# Fitting a minibinder to a surface of mixed chemistry

How does a small protein cover greasy side chains when charged ones stand right beside them? That is the problem posed by this site on an RNA polymerase alpha subunit C-terminal domain-containing protein from Planctomycetota. Valine, leucine and phenylalanine share the surface with lysine, arginine, glutamate and a loop rich in hydroxyl groups. Every structure and binding verdict here comes from computation, and none from experiment.

The target: MALYRVLKSLTTGHQPGDIVSGDRFESRVLAALVKVRAISEVRPPPLSELPGWEARAEKLREIGVVTVRDFLEADDDKVRELFNYKRTSTVAKWKTEAEKWVRAGPGKSRK

The starting binder, with 63 residues and three helices: SEENFRFLFKIVLYLLQPDSDPREVVEDVVRTLGPDMGISEAEQDRIIREQTEMARELLAAQQ

Here is the predicted structure of the unmutated complex.
Amino acid sequence: MALYRVLKSLTTGHQPGDIVSGDRFESRVLAALVKVRAISEVRPPPLSELPGWEARAEKLREIGVVTVRDFLEADDDKVRELFNYKRTSTVAKWKTEAEKWVRAGPGKSRK
Amino acid sequence: SEENFRFLFKIVLYLLQPDSDPREVVEDVVRTLGPDMGISEAEQDRIIREQTEMARELLAAQQ
């Protein structure tokens, strides 16, 4: 399922900058919201394109996780086990990092 | 069709919930969605006037 960045405040409680799933809206409504620029589709990059994620992406591919969307939907415990971590806190940190890349995608360079 | 347009328009306007001046939002939605759904410019003008007035009445009733 595709992710969208909210561009205008919505009565659903979403504010500009928030990320919503396309499943939130009926398909015709989703298309209309995109067209009036209330939301914008976020193209999830492959995990391998995130700076510093080459090794993580290669290993995550072993369990069928290829894109940022796949990773955000992945079970924290399965990822933890794949990397042989004792806690899921590292996985949660990685998901926060991945979300930041999706959210910052329109911002090309900070400097 | 006009029926499908009105369905989508009402949902989109509700989701955007203009809170100060609905004309800009109503006009933007109608001008953006209308052409793709076969709504003529004359009908767009009429719908904008009617729906802006309705949205202003609804907003006033809520406050």

The binder's first helix lies against target F25, R28, V29 and L33, and the loop after it meets target K8 and T11. Its second helix reaches target K8, A32, K35 and V36. Each design is compared with the baseline, the best design up to that point.

## The first helix and its loop

What happens with N4D, L16I and T32A together? Binder N4 hydrogen-bonds to target R28, L16 rests against target K8, and T32 against target K35 and V36. Predicted affinity holds about level, so the baseline stays. D4 forms a salt bridge with R28, I16 adds target A38, and A32 keeps the threonine's partners. Binder Q17 gains target S9 while binder L33 loses K35, so gains and losses may cancel.

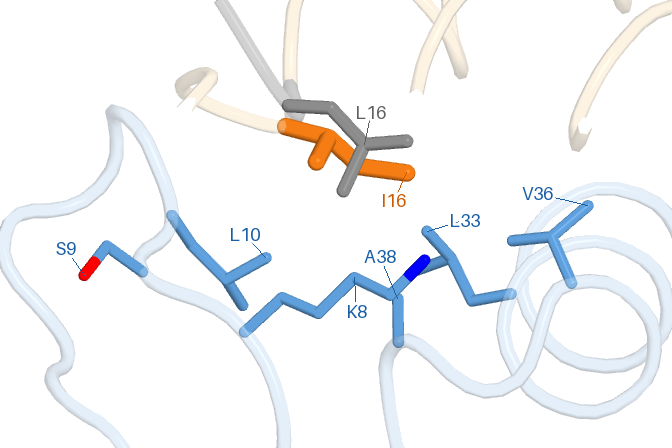
L16I near target K8 and A38, with the old side chain in gray, the new in orange and target residues in blue. Only one of the repeated predictions is pictured each time, with dashes for its possible hydrogen bonds; a bond that most other predictions lack is treated as absent in the text.

What about exchanging three leucines through L8W, L15A and L33F? Binder L8 lies on target R28 and V29. L15 covers target F25 and L33 and makes a backbone hydrogen bond with target T11, while binder L33 meets target A32, K35 and V36. Predicted affinity falls sharply, and the model finds no reliable placement for the binder. Crowding by the rings or a cavity left by alanine could be responsible.

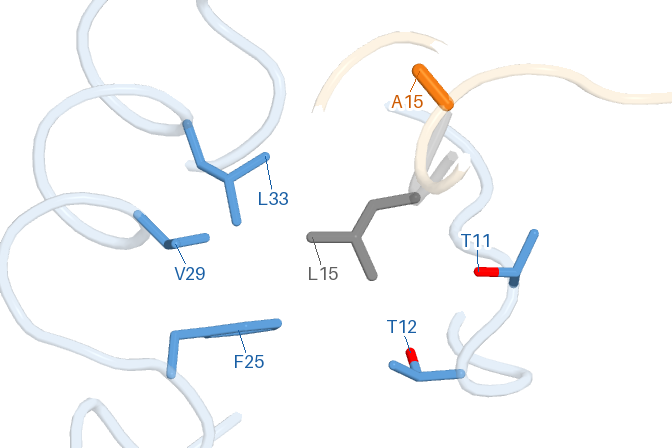
L15A, laid onto the baseline's pose, near target T11, F25 and L33.

How do L8F, L15I and L16V fare, where binder leucines touch target R28 and V29, F25 and L33, and K8, respectively? They are expected to hurt greatly, and no convincing complex emerges. All three remain nonpolar, which suggests that shape matters too, though no single substitution can be blamed.

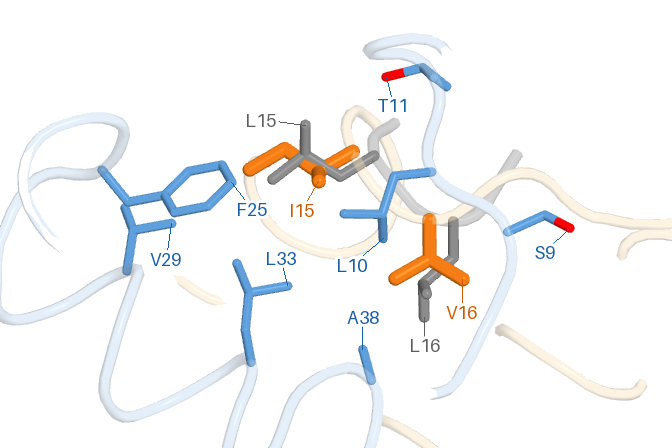
L15I and L16V near target T11, F25, L33 and A38.

What does Q17M do in the binder's loop, where glutamine leans on target T11? It is expected to help, and it enters the baseline. Methionine trades a polar amide for a flexible nonpolar chain, yet only grazes T11, so the contacts leave the gain unexplained.

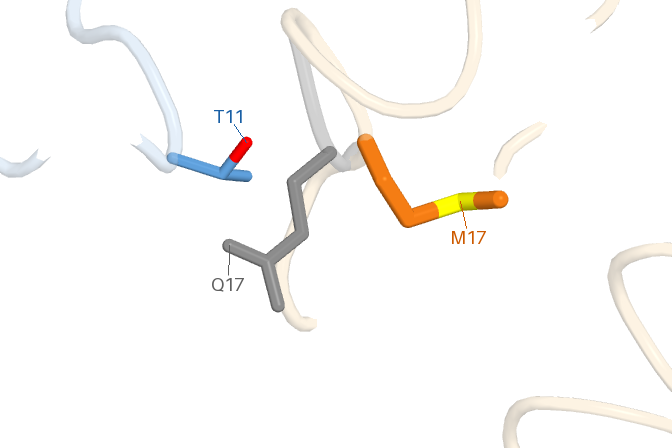
Q17M beside target T11.

## The second and third helices

Suppose we combine D28E, T32A and L59R? Binder D28 forms a salt bridge with target K8, T32 touches target K35 and V36, and L59 has no lasting target contact. Predicted affinity falls. E28 keeps the bridge and R59 stays out of the interface, while A32 retains only V36. The lost packing may matter, but T32A was also part of an earlier neutral combination, so the cause is uncertain.

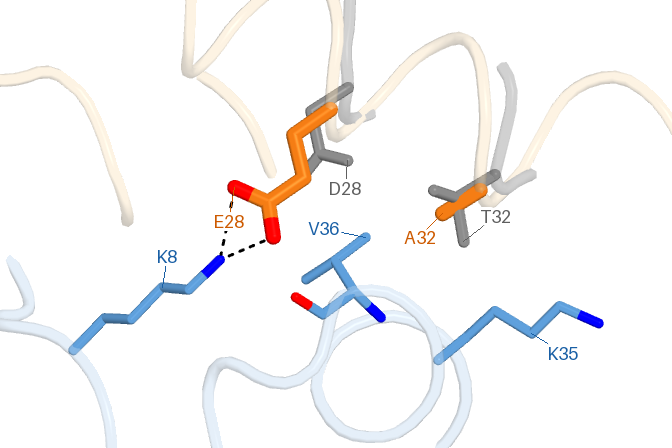
T32A and D28E near target K8, K35 and V36.

Does E53A matter, in the binder's third helix, where glutamate makes no steady contact with the target? Predicted affinity barely moves, and E53 stays. Alanine makes no such contact either, which probably explains the indifference.

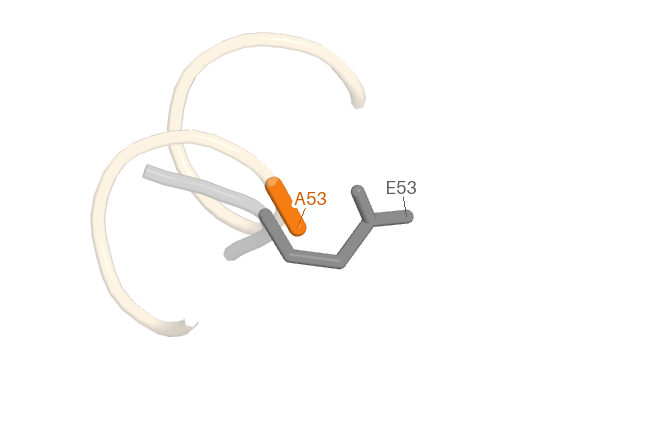
E53A, with no target residue close enough to be drawn.

## Across the binding face

What does L15E do to a binder position that covers target F25 and L33 and hydrogen-bonds through its backbone to T11? It is expected to reduce affinity severely, and the binder has no dependable pose. The likely cost is burial: a carboxylate gives up water and gets no compensating charge from those nonpolar neighbors.

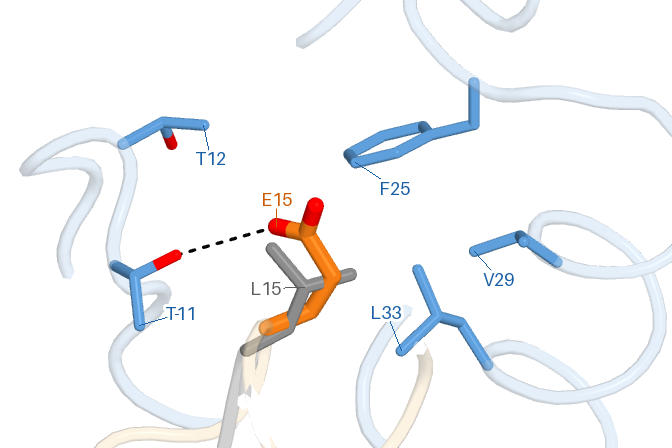
L15E near target T11, F25 and L33.

And the opposite kind of exchange, D28I, at the binder aspartate paired with target K8? Predicted affinity again falls steeply, with no trustworthy pose. Isoleucine can offer the lysine neither a charge nor a hydrogen bond, which plausibly accounts for the loss.

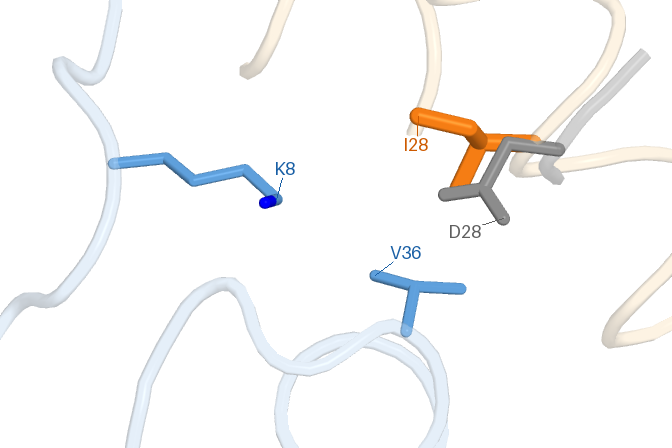
D28I near target K8 and V36.

How does L8D compare, given that binder L8 now lies against target R28, V29 and A32? It is expected to hurt badly. Aspartate still touches R28 and forms a salt bridge with it, but leaves V29 and A32. An exposed ion pair is apparently poor payment for that nonpolar packing.

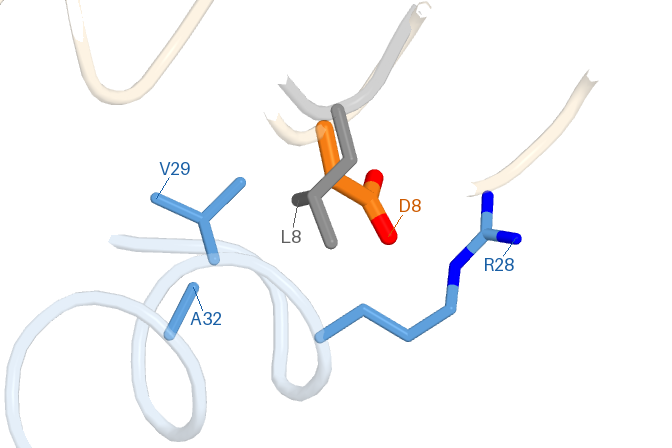
L8D near target R28, V29 and A32.

What follows from I11A, L15R and L33K? Binder I11 touches target V29, L15 covers target F25 and L33, and binder L33 sits on target A32, K35 and V36. Predicted affinity falls a long way, and the model cannot settle on a complex. Reduced nonpolar cover and new positive charges near target lysines are both possible causes.

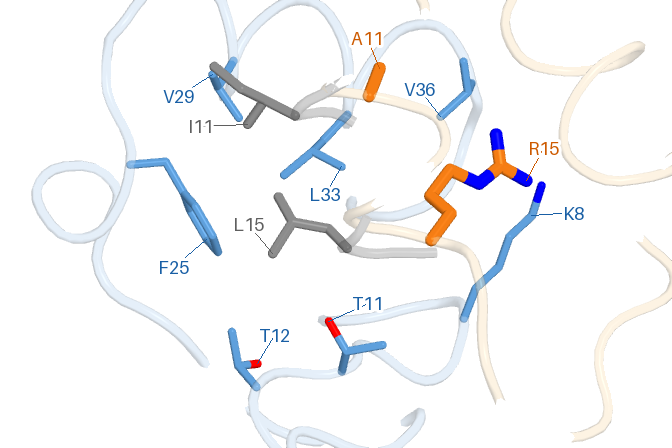
L15R and I11A, laid onto the baseline's pose, near target F25, V29 and L33.

## The loop and its flanking helices

What happens with L16Y, where the binder's leucine currently touches target A38? It is expected to enhance affinity greatly and becomes part of the baseline. Tyrosine lies against target T11, and the whole pose shifts. Binder F7 gains target V29 and A32, and binder K10 forms a salt bridge with target E26. Meanwhile L8 leaves target R28 and V29, and L15 loses its backbone-to-backbone bond with T11. The benefit may come more from reseating the helix than from the ring itself.

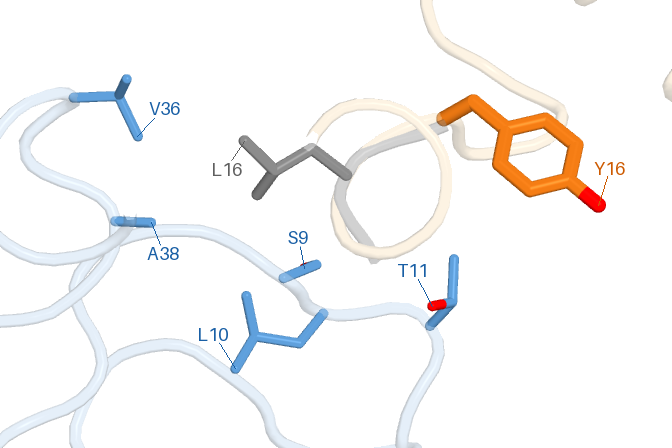
L16Y near target T11 and A38.

What does L33F do alone, at the binder leucine resting on target A32, K35 and V36? Predicted affinity falls heavily. Phenylalanine touches the same residues, so the contacts do not explain the loss, though a rigid ring may fit less well between the helices.

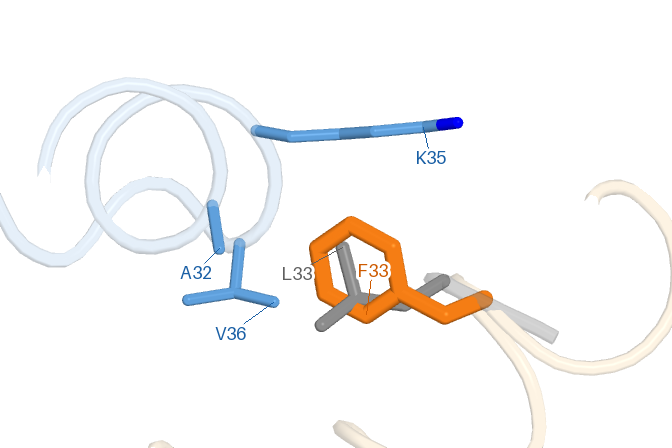
L33F near target A32, K35 and V36.

How about K10T, at the binder lysine that pairs with target E26 and touches V29? Little change in affinity is predicted, and K10 remains. Threonine drops the bridge and only brushes V29, suggesting that this ion pair contributes little.

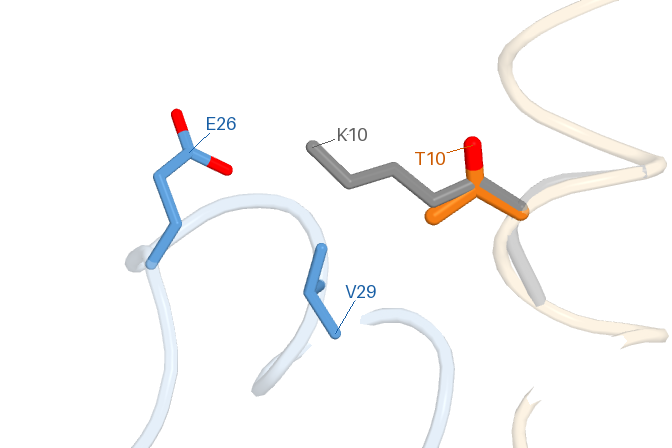
K10T near target E26 and V29.

What if D28H replaces the binder aspartate that bridges to target K8? Predicted affinity stays much the same, and the baseline keeps D28. Histidine hydrogen-bonds to K8 and to the backbone of target V36, and also lies against V36. Unlike isoleucine, tried before the pose shifted, it remains a polar partner for the lysine, which may be enough.

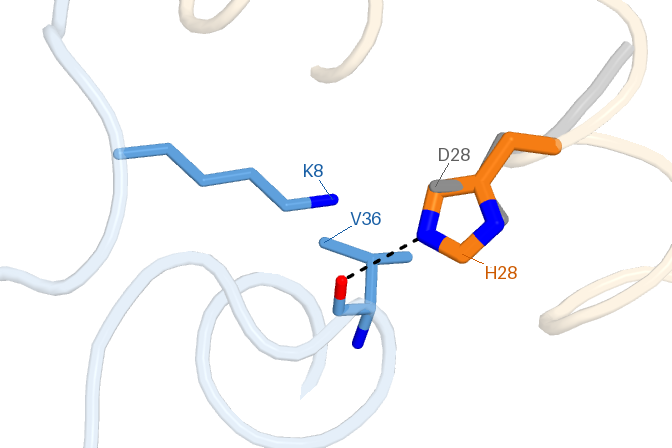
D28H near target K8 and V36.

And D36T, at the binder's salt bridge with target K35? It is expected neither to help nor to hurt, so D36 stays. Threonine rests against K35 without the charge pairing, and binder Y16 loses target T11. Neither interaction appears essential.

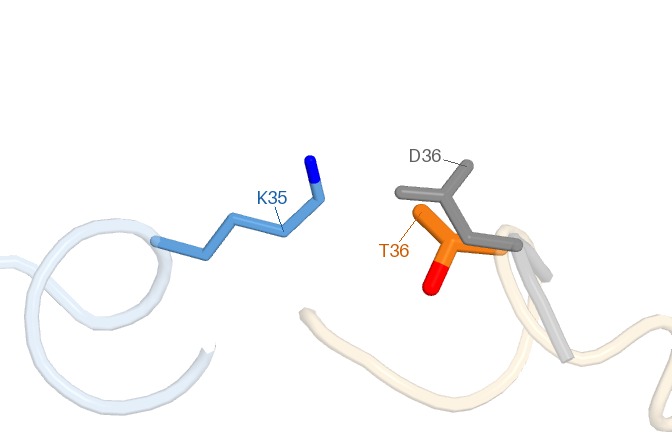
D36T beside target K35.

## Around the target's threonine loop

What do F9R, Y16L and M54D do together? Binder Y16 lies on target T11, while F9 and M54 have no persistent target contact. Predicted affinity rises, and all three substitutions join the baseline. L16 hardly reaches T11, R9 and D54 stay clear of the target, and binder K10 loses target V29. These contacts offer no explanation, and this design alone cannot apportion credit.

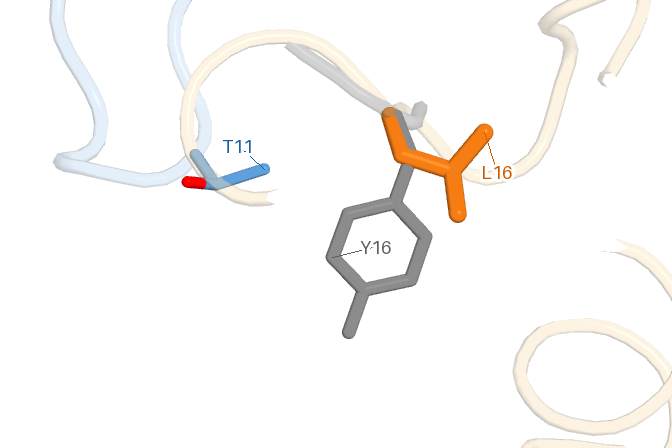
Y16L beside target T11.

What does L16Y do in this setting, where the binder's leucine only skims target T11? This time it is expected to reduce affinity, so L16 stays. Tyrosine also only skims T11, and binder M17 loses target L10, perhaps because the ring disturbs the loop. The same substitution has now moved the prediction in both directions, so its value seems to depend on the rest of the binder.

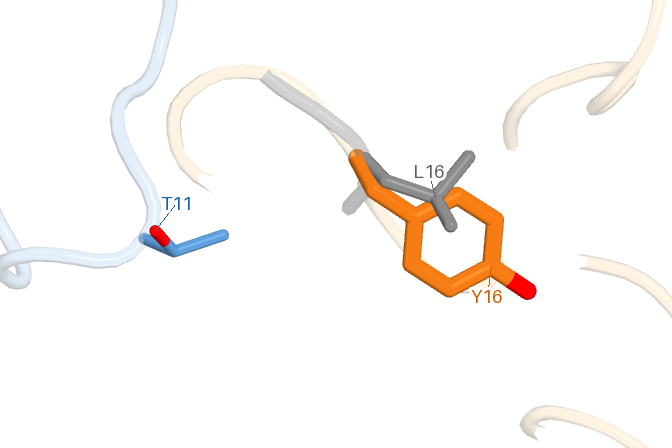
L16Y beside target T11.

What if L16Y comes with F7E and M17L? Binder F7 covers target R28, V29 and A32, L16 grazes T11, and M17 lies along target S9, L10 and T11. The combination is expected to hurt greatly. E7 gives up the ring's packing for a salt bridge with R28, Y16 scarcely meets T11, L17 misses L10, and binder K10 regains V29. The trade at position 7 recalls L8D, but its share of the loss is not isolated.

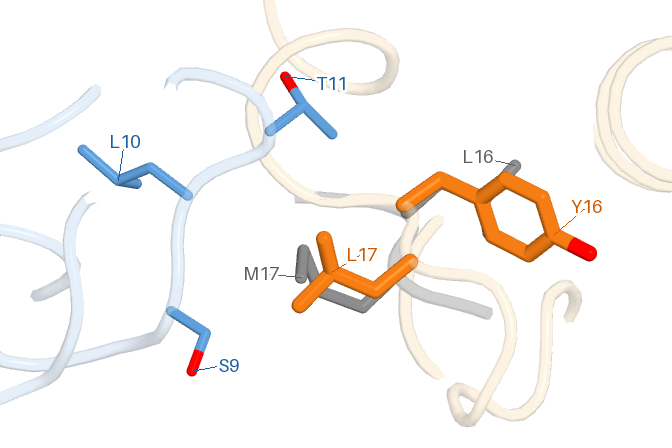
M17L and L16Y near target S9, L10 and T11.

How does M17V fare, where the binder's methionine spans target S9, L10 and T11? Predicted affinity is essentially unchanged, and M17 is retained. Valine reaches the same residues, so a shorter nonpolar side chain seems sufficient.

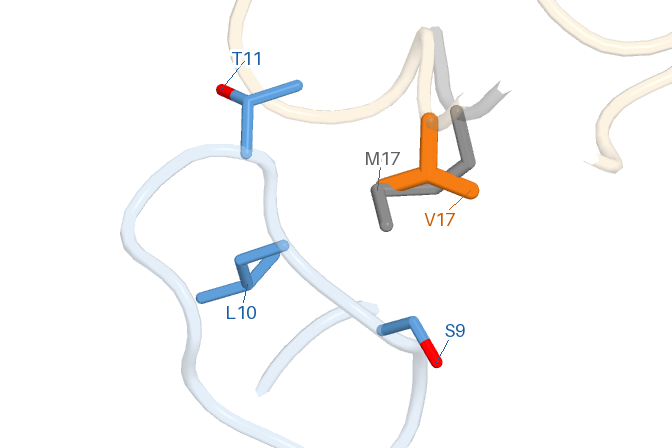
M17V near target S9, L10 and T11.

## The assembled interface

The best design carries F9R, Q17M and M54D, with position 16 back at leucine. Its modelled interface is confident, and its predicted affinity is far above that of the start.

Its sequence: SEENFRFLRKIVLYLLMPDSDPREVVEDVVRTLGPDMGISEAEQDRIIREQTEDARELLAAQQ

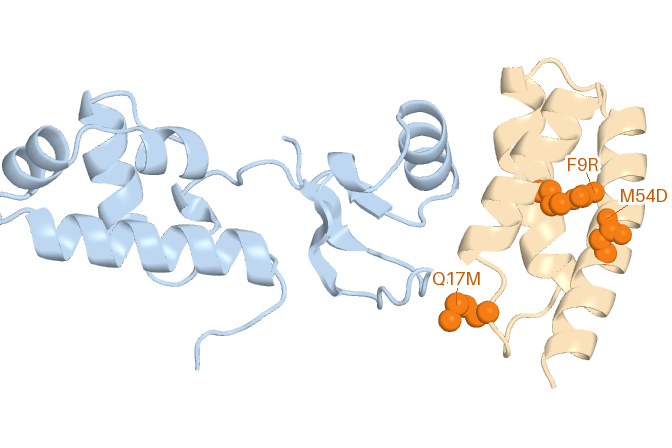
The final complex, with the target in pale blue, the binder in pale orange and side chains that differ from the start as orange spheres.

So what does this target want? The predictions favor well-fitted nonpolar cover over its helical patch. Binder F7 and I11 lie on target V29 and A32, and Y14 on target T12, F25 and V29. Binder T32 and L33 cover target K35 and V36, with leucine strongly preferred to phenylalanine at 33. Along the target's loop, the backbones of binder L13 and Y14 hydrogen-bond to T11, and methionine or valine suits binder position 17. In this final setting, leucine is favored over tyrosine at 16.

Among the charged contacts, the predictions favor a polar partner for target K8, such as aspartate or histidine at binder position 28. The bridges from binder K10 to target E26 and from D36 to target K35 each appear dispensable. The models argue against isoleucine at 28, against acids at binder positions 8 and 15 while they cover nonpolar surface, and against giving up packing to gain a salt bridge with target R28.